Target, a bacterial response regulatory domain-containing protein: MRVLIVEDSDSIVRMIQALMSARGFEVRSAPSGARGLEEAFAWKPHVILLDINLPGSYDGIQVCEKIRADKDIKDTPVIIISAMNDDEVKRRAHEAGATAYYEKPFSPLALLKEIESLQRRSGQW

Starting design, a 67-residue minibinder: HSNRRYSAAEIEEQRRAISRFIEEEEAEYKKAKASGSSKAWDRMITRFAREFEGYNAKLREMEENPQ

Co-folded model of the target and the binder:
Amino acid sequence: MRVLIVEDSDSIVRMIQALMSARGFEVRSAPSGARGLEEAFAWKPHVILLDINLPGSYDGIQVCEKIRADKDIKDTPVIIISAMNDDEVKRRAHEAGATAYYEKPFSPLALLKEIESLQRRSGQW
Amino acid sequence: HSNRRYSAAEIEEQRRAISRFIEEEEAEYKKAKASGSSKAWDRMITRFAREFEGYNAKLREMEENPQ
């Protein structure tokens, strides 16, 4: 199972990489929205973990919108992660087509269980 | 390279140790969240990454050197 992390925080990326690797998941990361989109199109991950606050031209909501607009990866699960505890941000993420939304600080165990649940759906098809 | 070989039981115990570590870190996450401190959470995720990398490296070594 391939997991893409679009996040500019090195400590968060390292934590998620360690957690997912312990379950045998293949993990890549991208530090910006533009790099994240390039990797998503090329690598075709089974799940994308996506921070809203990203450097560069695209925030995470815009990245999610572009994923949903692409005919090849439009159905890929997108889990949005946000430091913003704001109902308007949650609503925008939902409208952009996010599969799930996790506020920081988030539970590493809860995130792992979410991804394992998605693996059963996509890996069994 | 390790000269040691590992039984199936030893490998399984390492997998259980990883599961226990994840459960212990869940308790630390709950404490950090309850504190409201972003520094507490940052410290927890940094330590978690470092320690978990060690657990993963040990498990990989064991799986590459079975009895």

The site comprised a helical stretch of the target from Ser11 to Arg23, the strand residue Lys104, the loop from Pro105 to Ser107, and the helix beginning at Pro108. Its nonpolar residues, including Ile12, Met15, Leu19, Pro108 and Leu109, lay alongside polar ones such as Ser11, Arg14 and Ser107. The starting binder met this surface with Ile22, Glu26 and Tyr29 from its first helix, and with Trp41, Ile45, Phe48, Ala49, Phe52, Glu53 and Asn56 from its second. All structures and binding outcomes described here were computed, and none was measured.

The first candidate carried W41K, in the binder's second helix, and its predicted affinity was lower than that of the start. Trp41 had rested against target Ile12, Lys104, Pro105 and Phe106, whereas the lysine variant could not be placed reliably on the target. A flexible, charged chain was probably a poor substitute for the broad indole ring. The starting design remained the current lead.

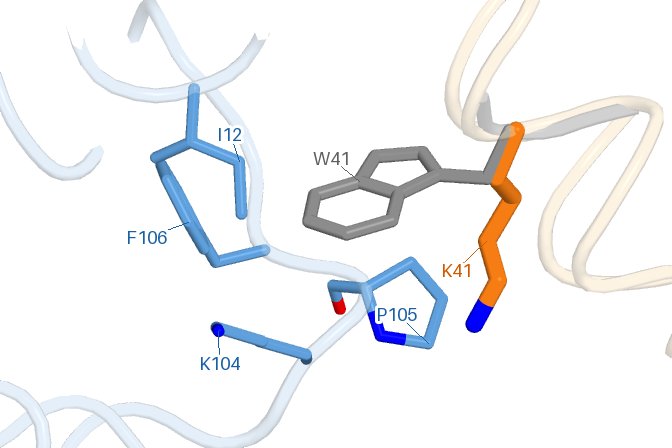
W41K laid onto the earlier design's pose, with the old side chain in gray, the new one in orange, and target Ile12, Lys104, Pro105 and Phe106 in blue. Throughout, dashed lines are the polar contacts of just the one model drawn; the text counts only contacts that most of the models share.

W41I also lowered predicted affinity relative to the current lead. Isoleucine kept the position nonpolar, yet no dependable binding geometry emerged. Its short, branched side chain may have been unable to span the distance from target Ile12 to the loop, as tryptophan had.

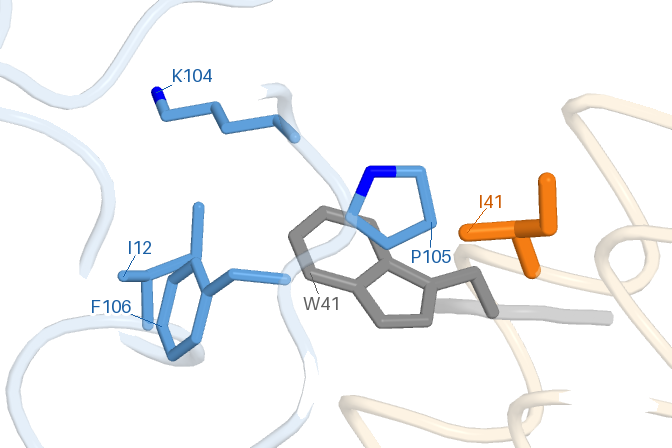
W41I beside target Ile12, Lys104, Pro105 and Phe106.

With W41L, predicted affinity was again lower, and the current lead stood. Leucine branches farther from the backbone than isoleucine, but this complex was likewise uncertain. In the starting interface, hydrophobicity alone was apparently not enough to replace the packing of the binder's tryptophan.

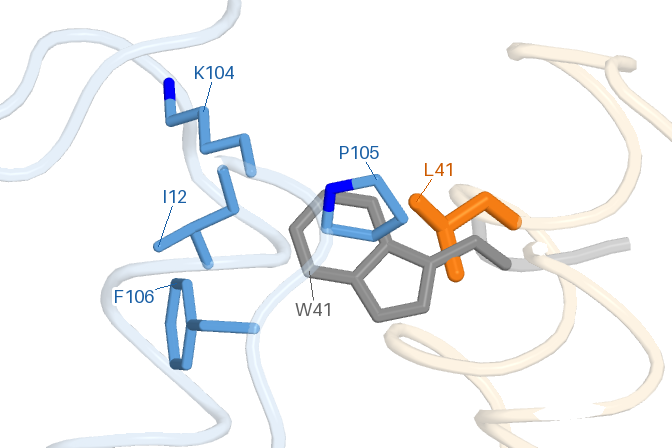
W41L with target Ile12 and the segment from Lys104 to Phe106.

The edit I22L, in the first helix, gave higher predicted affinity and was carried forward. Binder Ile22 had touched target Leu19 and Leu109, while Leu22 retained Leu109. Elsewhere, binder Met44 reached target Pro108 and binder Phe48 reached target Leu19, although binder Tyr29 left Pro108 and the salt bridge from binder Glu53 to target Arg14 disappeared. The benefit may have come from this repacking or from leucine's greater preference for helices.

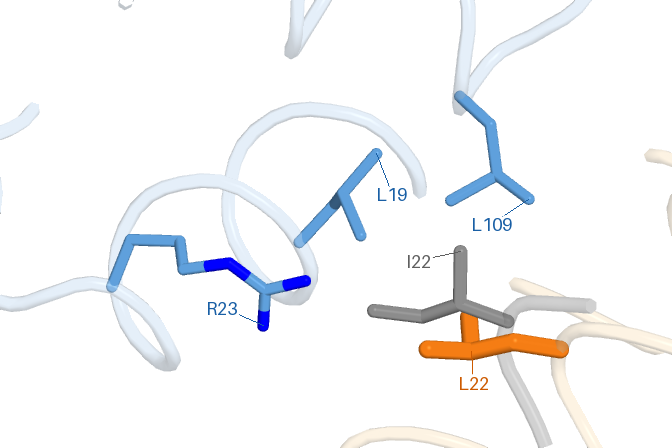
I22L near target Leu19, Arg23 and Leu109.

Applied to the new current lead, W41I produced a much lower predicted affinity and was discarded. Binder Trp41 had been lying against target Pro105 and Phe106, and without it the binder had no well-defined placement. The design evidently still depended on the large ring, even with Leu22 present.

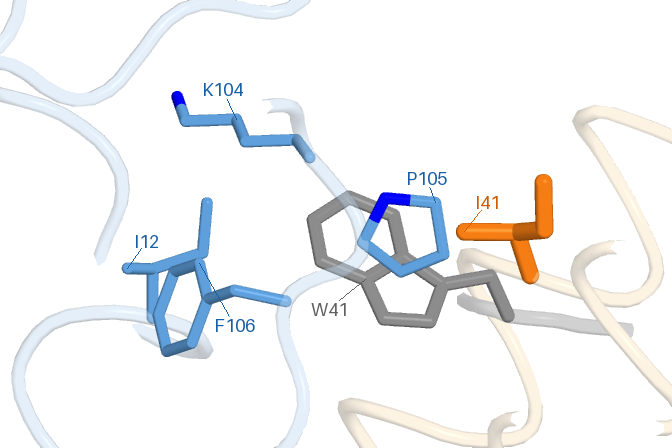
W41I in the Leu22 background, with target Ile12, Lys104, Pro105 and Phe106.

For I45Y, in the second helix, predicted affinity was much higher, making I22L/I45Y the current lead. Tyr45 preserved the isoleucine's contacts with target Ser11, Ile12 and Met15, extended to Pro108, and formed a hydrogen bond to the backbone of Phe106. Tyrosine plausibly suited this spot because its ring could cover nonpolar surface while its hydroxyl met a polar backbone group.

The surrounding interface shifted too. Binder Tyr29 gained a hydrogen bond to the backbone of target Pro105, binder Asp42 bonded to target Ser11, and binder Glu53 recovered its salt bridge with target Arg14. In exchange, binder Trp41 and Met44 parted from target Phe106 and Pro108, respectively, and binder Asn56 lost its hydrogen bond to the backbone of target Ala18.

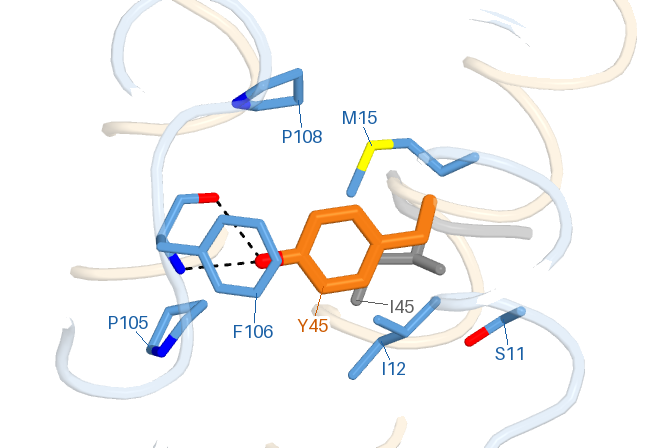
I45Y among target Ser11, Ile12, Met15, Pro105, Phe106 and Pro108.

F52V, farther along the second helix, left predicted affinity about the same and was not retained. Binder Phe52 had covered target Ala18, Leu19 and Ala22, of which the smaller valine reached only Ala18. However, binder Leu22 now met target Leu19, and binder Asn56 bonded to the Ala18 backbone and settled against Ala22. These gains may have offset the lost coverage.

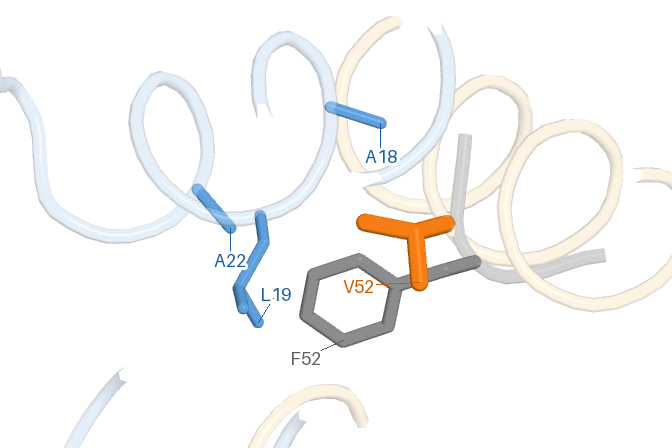
F52V facing target Ala18, Leu19 and Ala22.

The W41M candidate roughly matched the current lead in predicted affinity and did not replace it. Methionine kept the tryptophan's contact with target Pro105 but not that with Lys104. Binder Leu22, Tyr29 and Asp42 gained packing against target Leu112, Pro108 and Ser11, respectively, while binder Ala49 left target Met15. Either methionine was a better substitute than those tried earlier, or the position mattered less once Tyr45 was present.

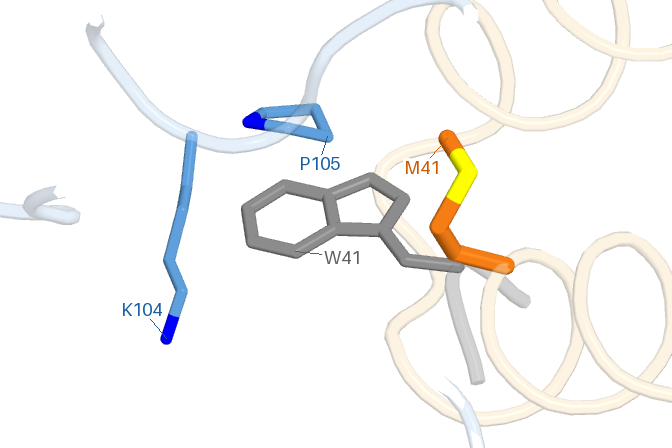
W41M next to target Lys104 and Pro105.

Predicted affinity fell with Y29L, in the first helix, so the tyrosine was kept. Leucine still lay along target Pro105, Phe106 and Ser107, but it had no hydroxyl with which to bond to the Pro105 backbone. Since the other contacts were unchanged, the result suggested that this hydrogen bond, perhaps with the flat shape of the ring, contributed more than aliphatic packing could.

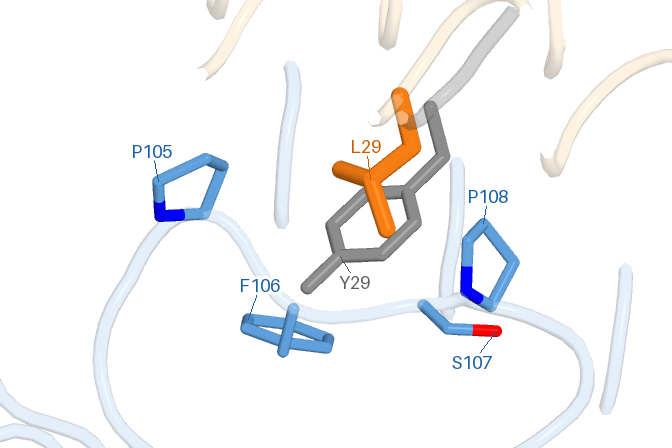
Y29L alongside target Pro105, Phe106, Ser107 and Pro108.

E26Y, one turn earlier in the same helix, had a far lower predicted affinity than the current lead. Binder Glu26 had formed a hydrogen bond with target Ser107, whereas tyrosine simply leaned on Phe106 and Ser107. The bond from binder Tyr29 to target Pro105 and the salt bridge from binder Glu53 to target Arg14 were also lost. A carboxylate is a good partner for serine, and the bulky ring may have both removed that pairing and displaced the binder.

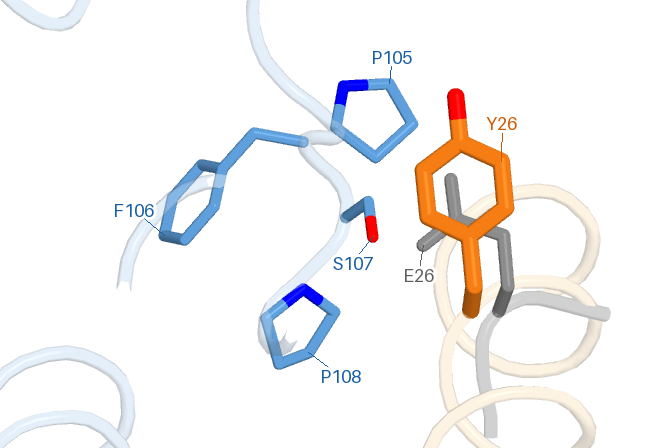
E26Y with the old binder laid onto the new pose, showing target Pro105, Phe106, Ser107 and Pro108.

F52L raised predicted affinity, and I22L/I45Y/F52L became the current lead. Leu52 maintained the phenylalanine's packing against target Ala18, Leu19 and Ala22. As in the valine variant, binder Leu22 gained target Leu19, and binder Asn56 gained both the Ala18 backbone hydrogen bond and contact with Ala22. Leucine thus appeared compact enough to let its neighbours approach the target helix, yet long enough to cover the surface that valine had vacated.

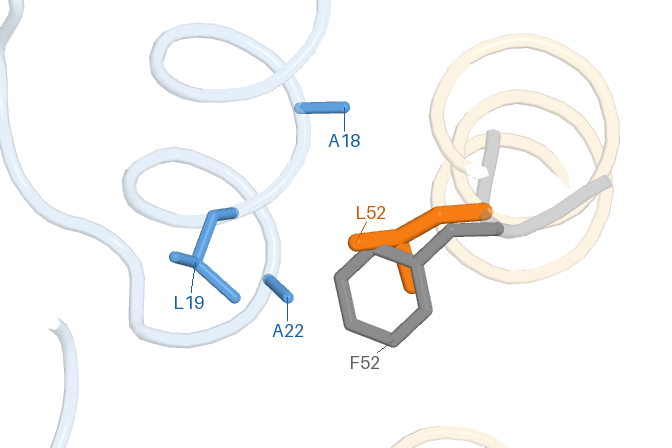
F52L against target Ala18, Leu19 and Ala22.

In this background, W41I made little difference to predicted affinity and was not adopted. Isoleucine touched target Pro105, just as tryptophan did. Binder Tyr29 gained target Pro108, while binder Lys33 lost Pro105 and binder Tyr45 lost Ser11. The contrast with the earlier W41I candidates suggested that the interface no longer relied on the indole. Tyr45, which engaged target Ile12 and Phe106, was a plausible reason, although both I45Y and F52L had been added since isoleucine was previously tried.

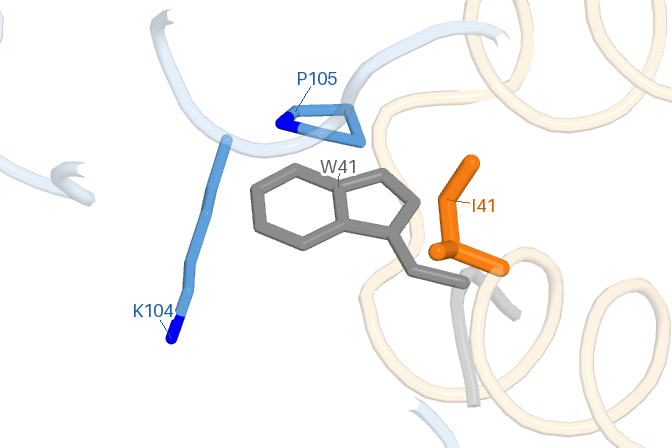
W41I in the I22L/I45Y/F52L background, with target Lys104 and Pro105.

A large drop in predicted affinity followed F48A, in the second helix, and the edit was rejected. Binder Phe48 had bridged target Met15 and Leu19 on one helix and Pro108 on the other. The alanine variant yielded no trustworthy model of the complex, probably because a methyl group could not fill this nonpolar centre of the site.

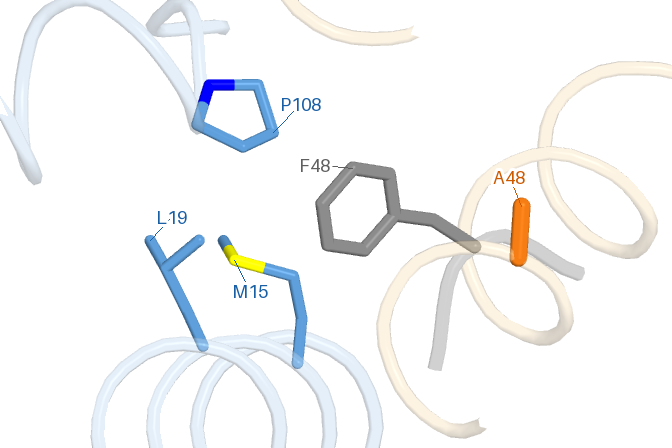
F48A laid onto the earlier design's pose, with target Met15, Leu19 and Pro108.

When W41M was made in the current lead, predicted affinity was essentially unchanged, and tryptophan stayed. Methionine preserved the contact with target Pro105, while binder Tyr29 picked up target Pro108 and binder Glu26 lost its packing against target Leu109. This agreed with position 41 now having a modest role that several nonpolar side chains could fill.

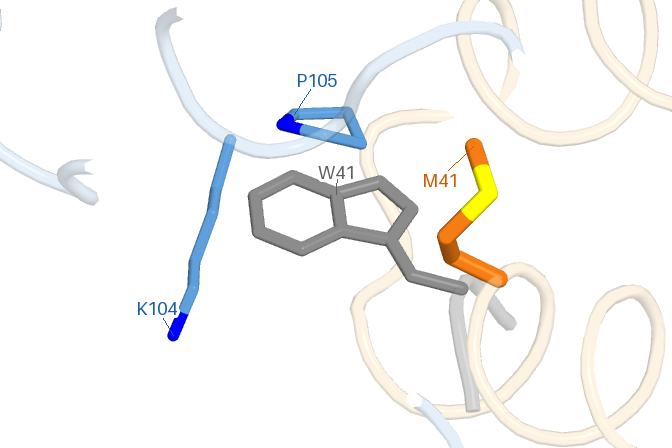
W41M in the I22L/I45Y/F52L background, beside target Lys104 and Pro105.

The Y29R candidate was predicted to have much lower affinity and was set aside. Binder Tyr29 had lain along target Pro105, Phe106 and Ser107 and bonded to the Pro105 backbone. With arginine, the binder's position on the target was unresolved. Although arginine can donate hydrogen bonds, its charge and flexibility presumably made it a poor match for this loop.

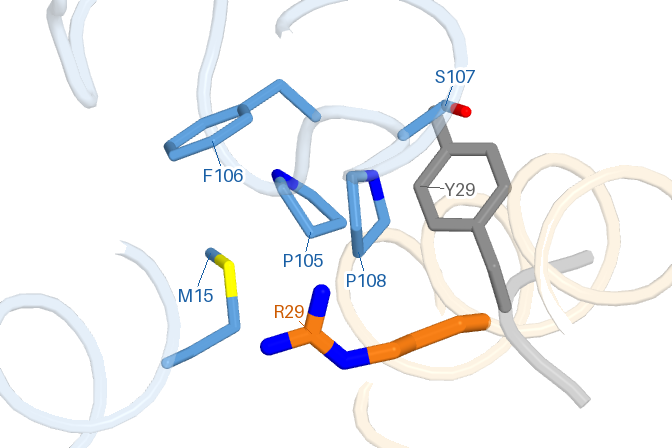
Y29R laid onto the earlier design's pose, with target Met15 and Pro105 through Pro108.

Y29S likewise brought predicted affinity far below that of the current lead. Serine touched only target Ser107 and made no hydrogen bond to the Pro105 backbone. Binder Lys33 also lost Pro105, and a new contact between binder Trp41 and target Phe106 did not compensate. Taken with the milder loss for leucine, this implied that position 29 needed bulk against the loop as well as a hydroxyl held far enough out.

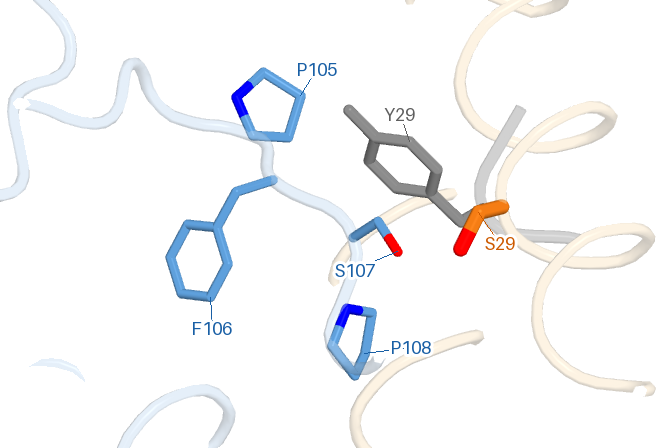
Y29S near target Pro105, Phe106, Ser107 and Pro108.

With S19D, in the first helix, predicted affinity stayed about level, and the current lead was unchanged. Binder Ser19 had only grazed target Arg23, whereas aspartate formed a salt bridge with it. The added contact brought no evident benefit, possibly because an ion pair at the rim of an interface must compete with water.

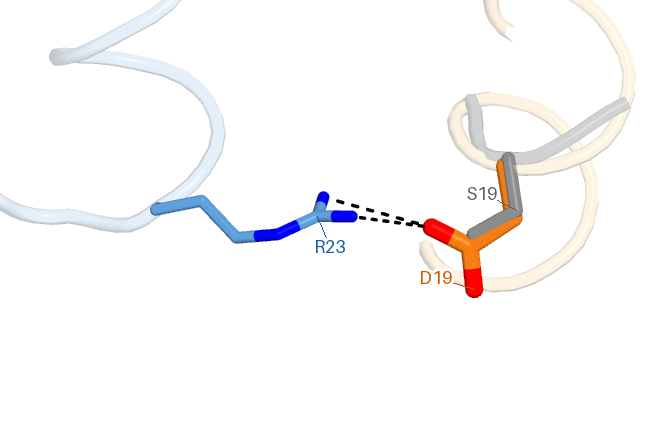
S19D opposite target Arg23.

The best design overall was I22L/I45Y/F52L, which had a much higher predicted affinity than the start and a confidently modelled interface.

Its sequence: HSNRRYSAAEIEEQRRAISRFLEEEEAEYKKAKASGSSKAWDRMYTRFARELEGYNAKLREMEENPQ

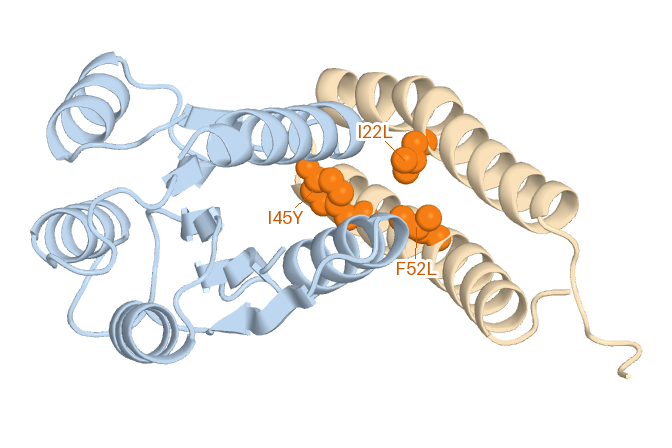
The whole final complex, with the target in pale blue, the binder in pale orange, and the side chains changed by I22L/I45Y/F52L as orange spheres.

Taken together, the predictions favored a binder that filled the target's nonpolar centre with aromatic side chains and made hydrogen bonds to the adjacent loop. On the binder's second helix, this meant phenylalanine at 48 over target Met15, Leu19 and Pro108, and tyrosine at 45 reaching the Phe106 backbone. On the first helix, it meant tyrosine at 29 along the loop, bonded to the backbone of target Pro105, and glutamate at 26 paired with target Ser107. Around target Leu19, leucine was preferred to isoleucine at binder position 22, and to both phenylalanine and valine at 52. Binder Asp42, Glu53 and Asn56 supplied polar contacts to target Ser11, Arg14 and the Ala18 backbone, although their contributions were not tested directly.

The predictions disfavored cutting binder position 48 back to alanine, exchanging the carboxylate at 26 for a bulky ring, and replacing Tyr29 with a small, charged or aliphatic residue. An extra salt bridge to target Arg23 offered no clear advantage. At binder position 41, tryptophan outperformed every substitute tried in the early designs, so the predictions supported a smaller nonpolar residue there only once the rest of the interface was well anchored.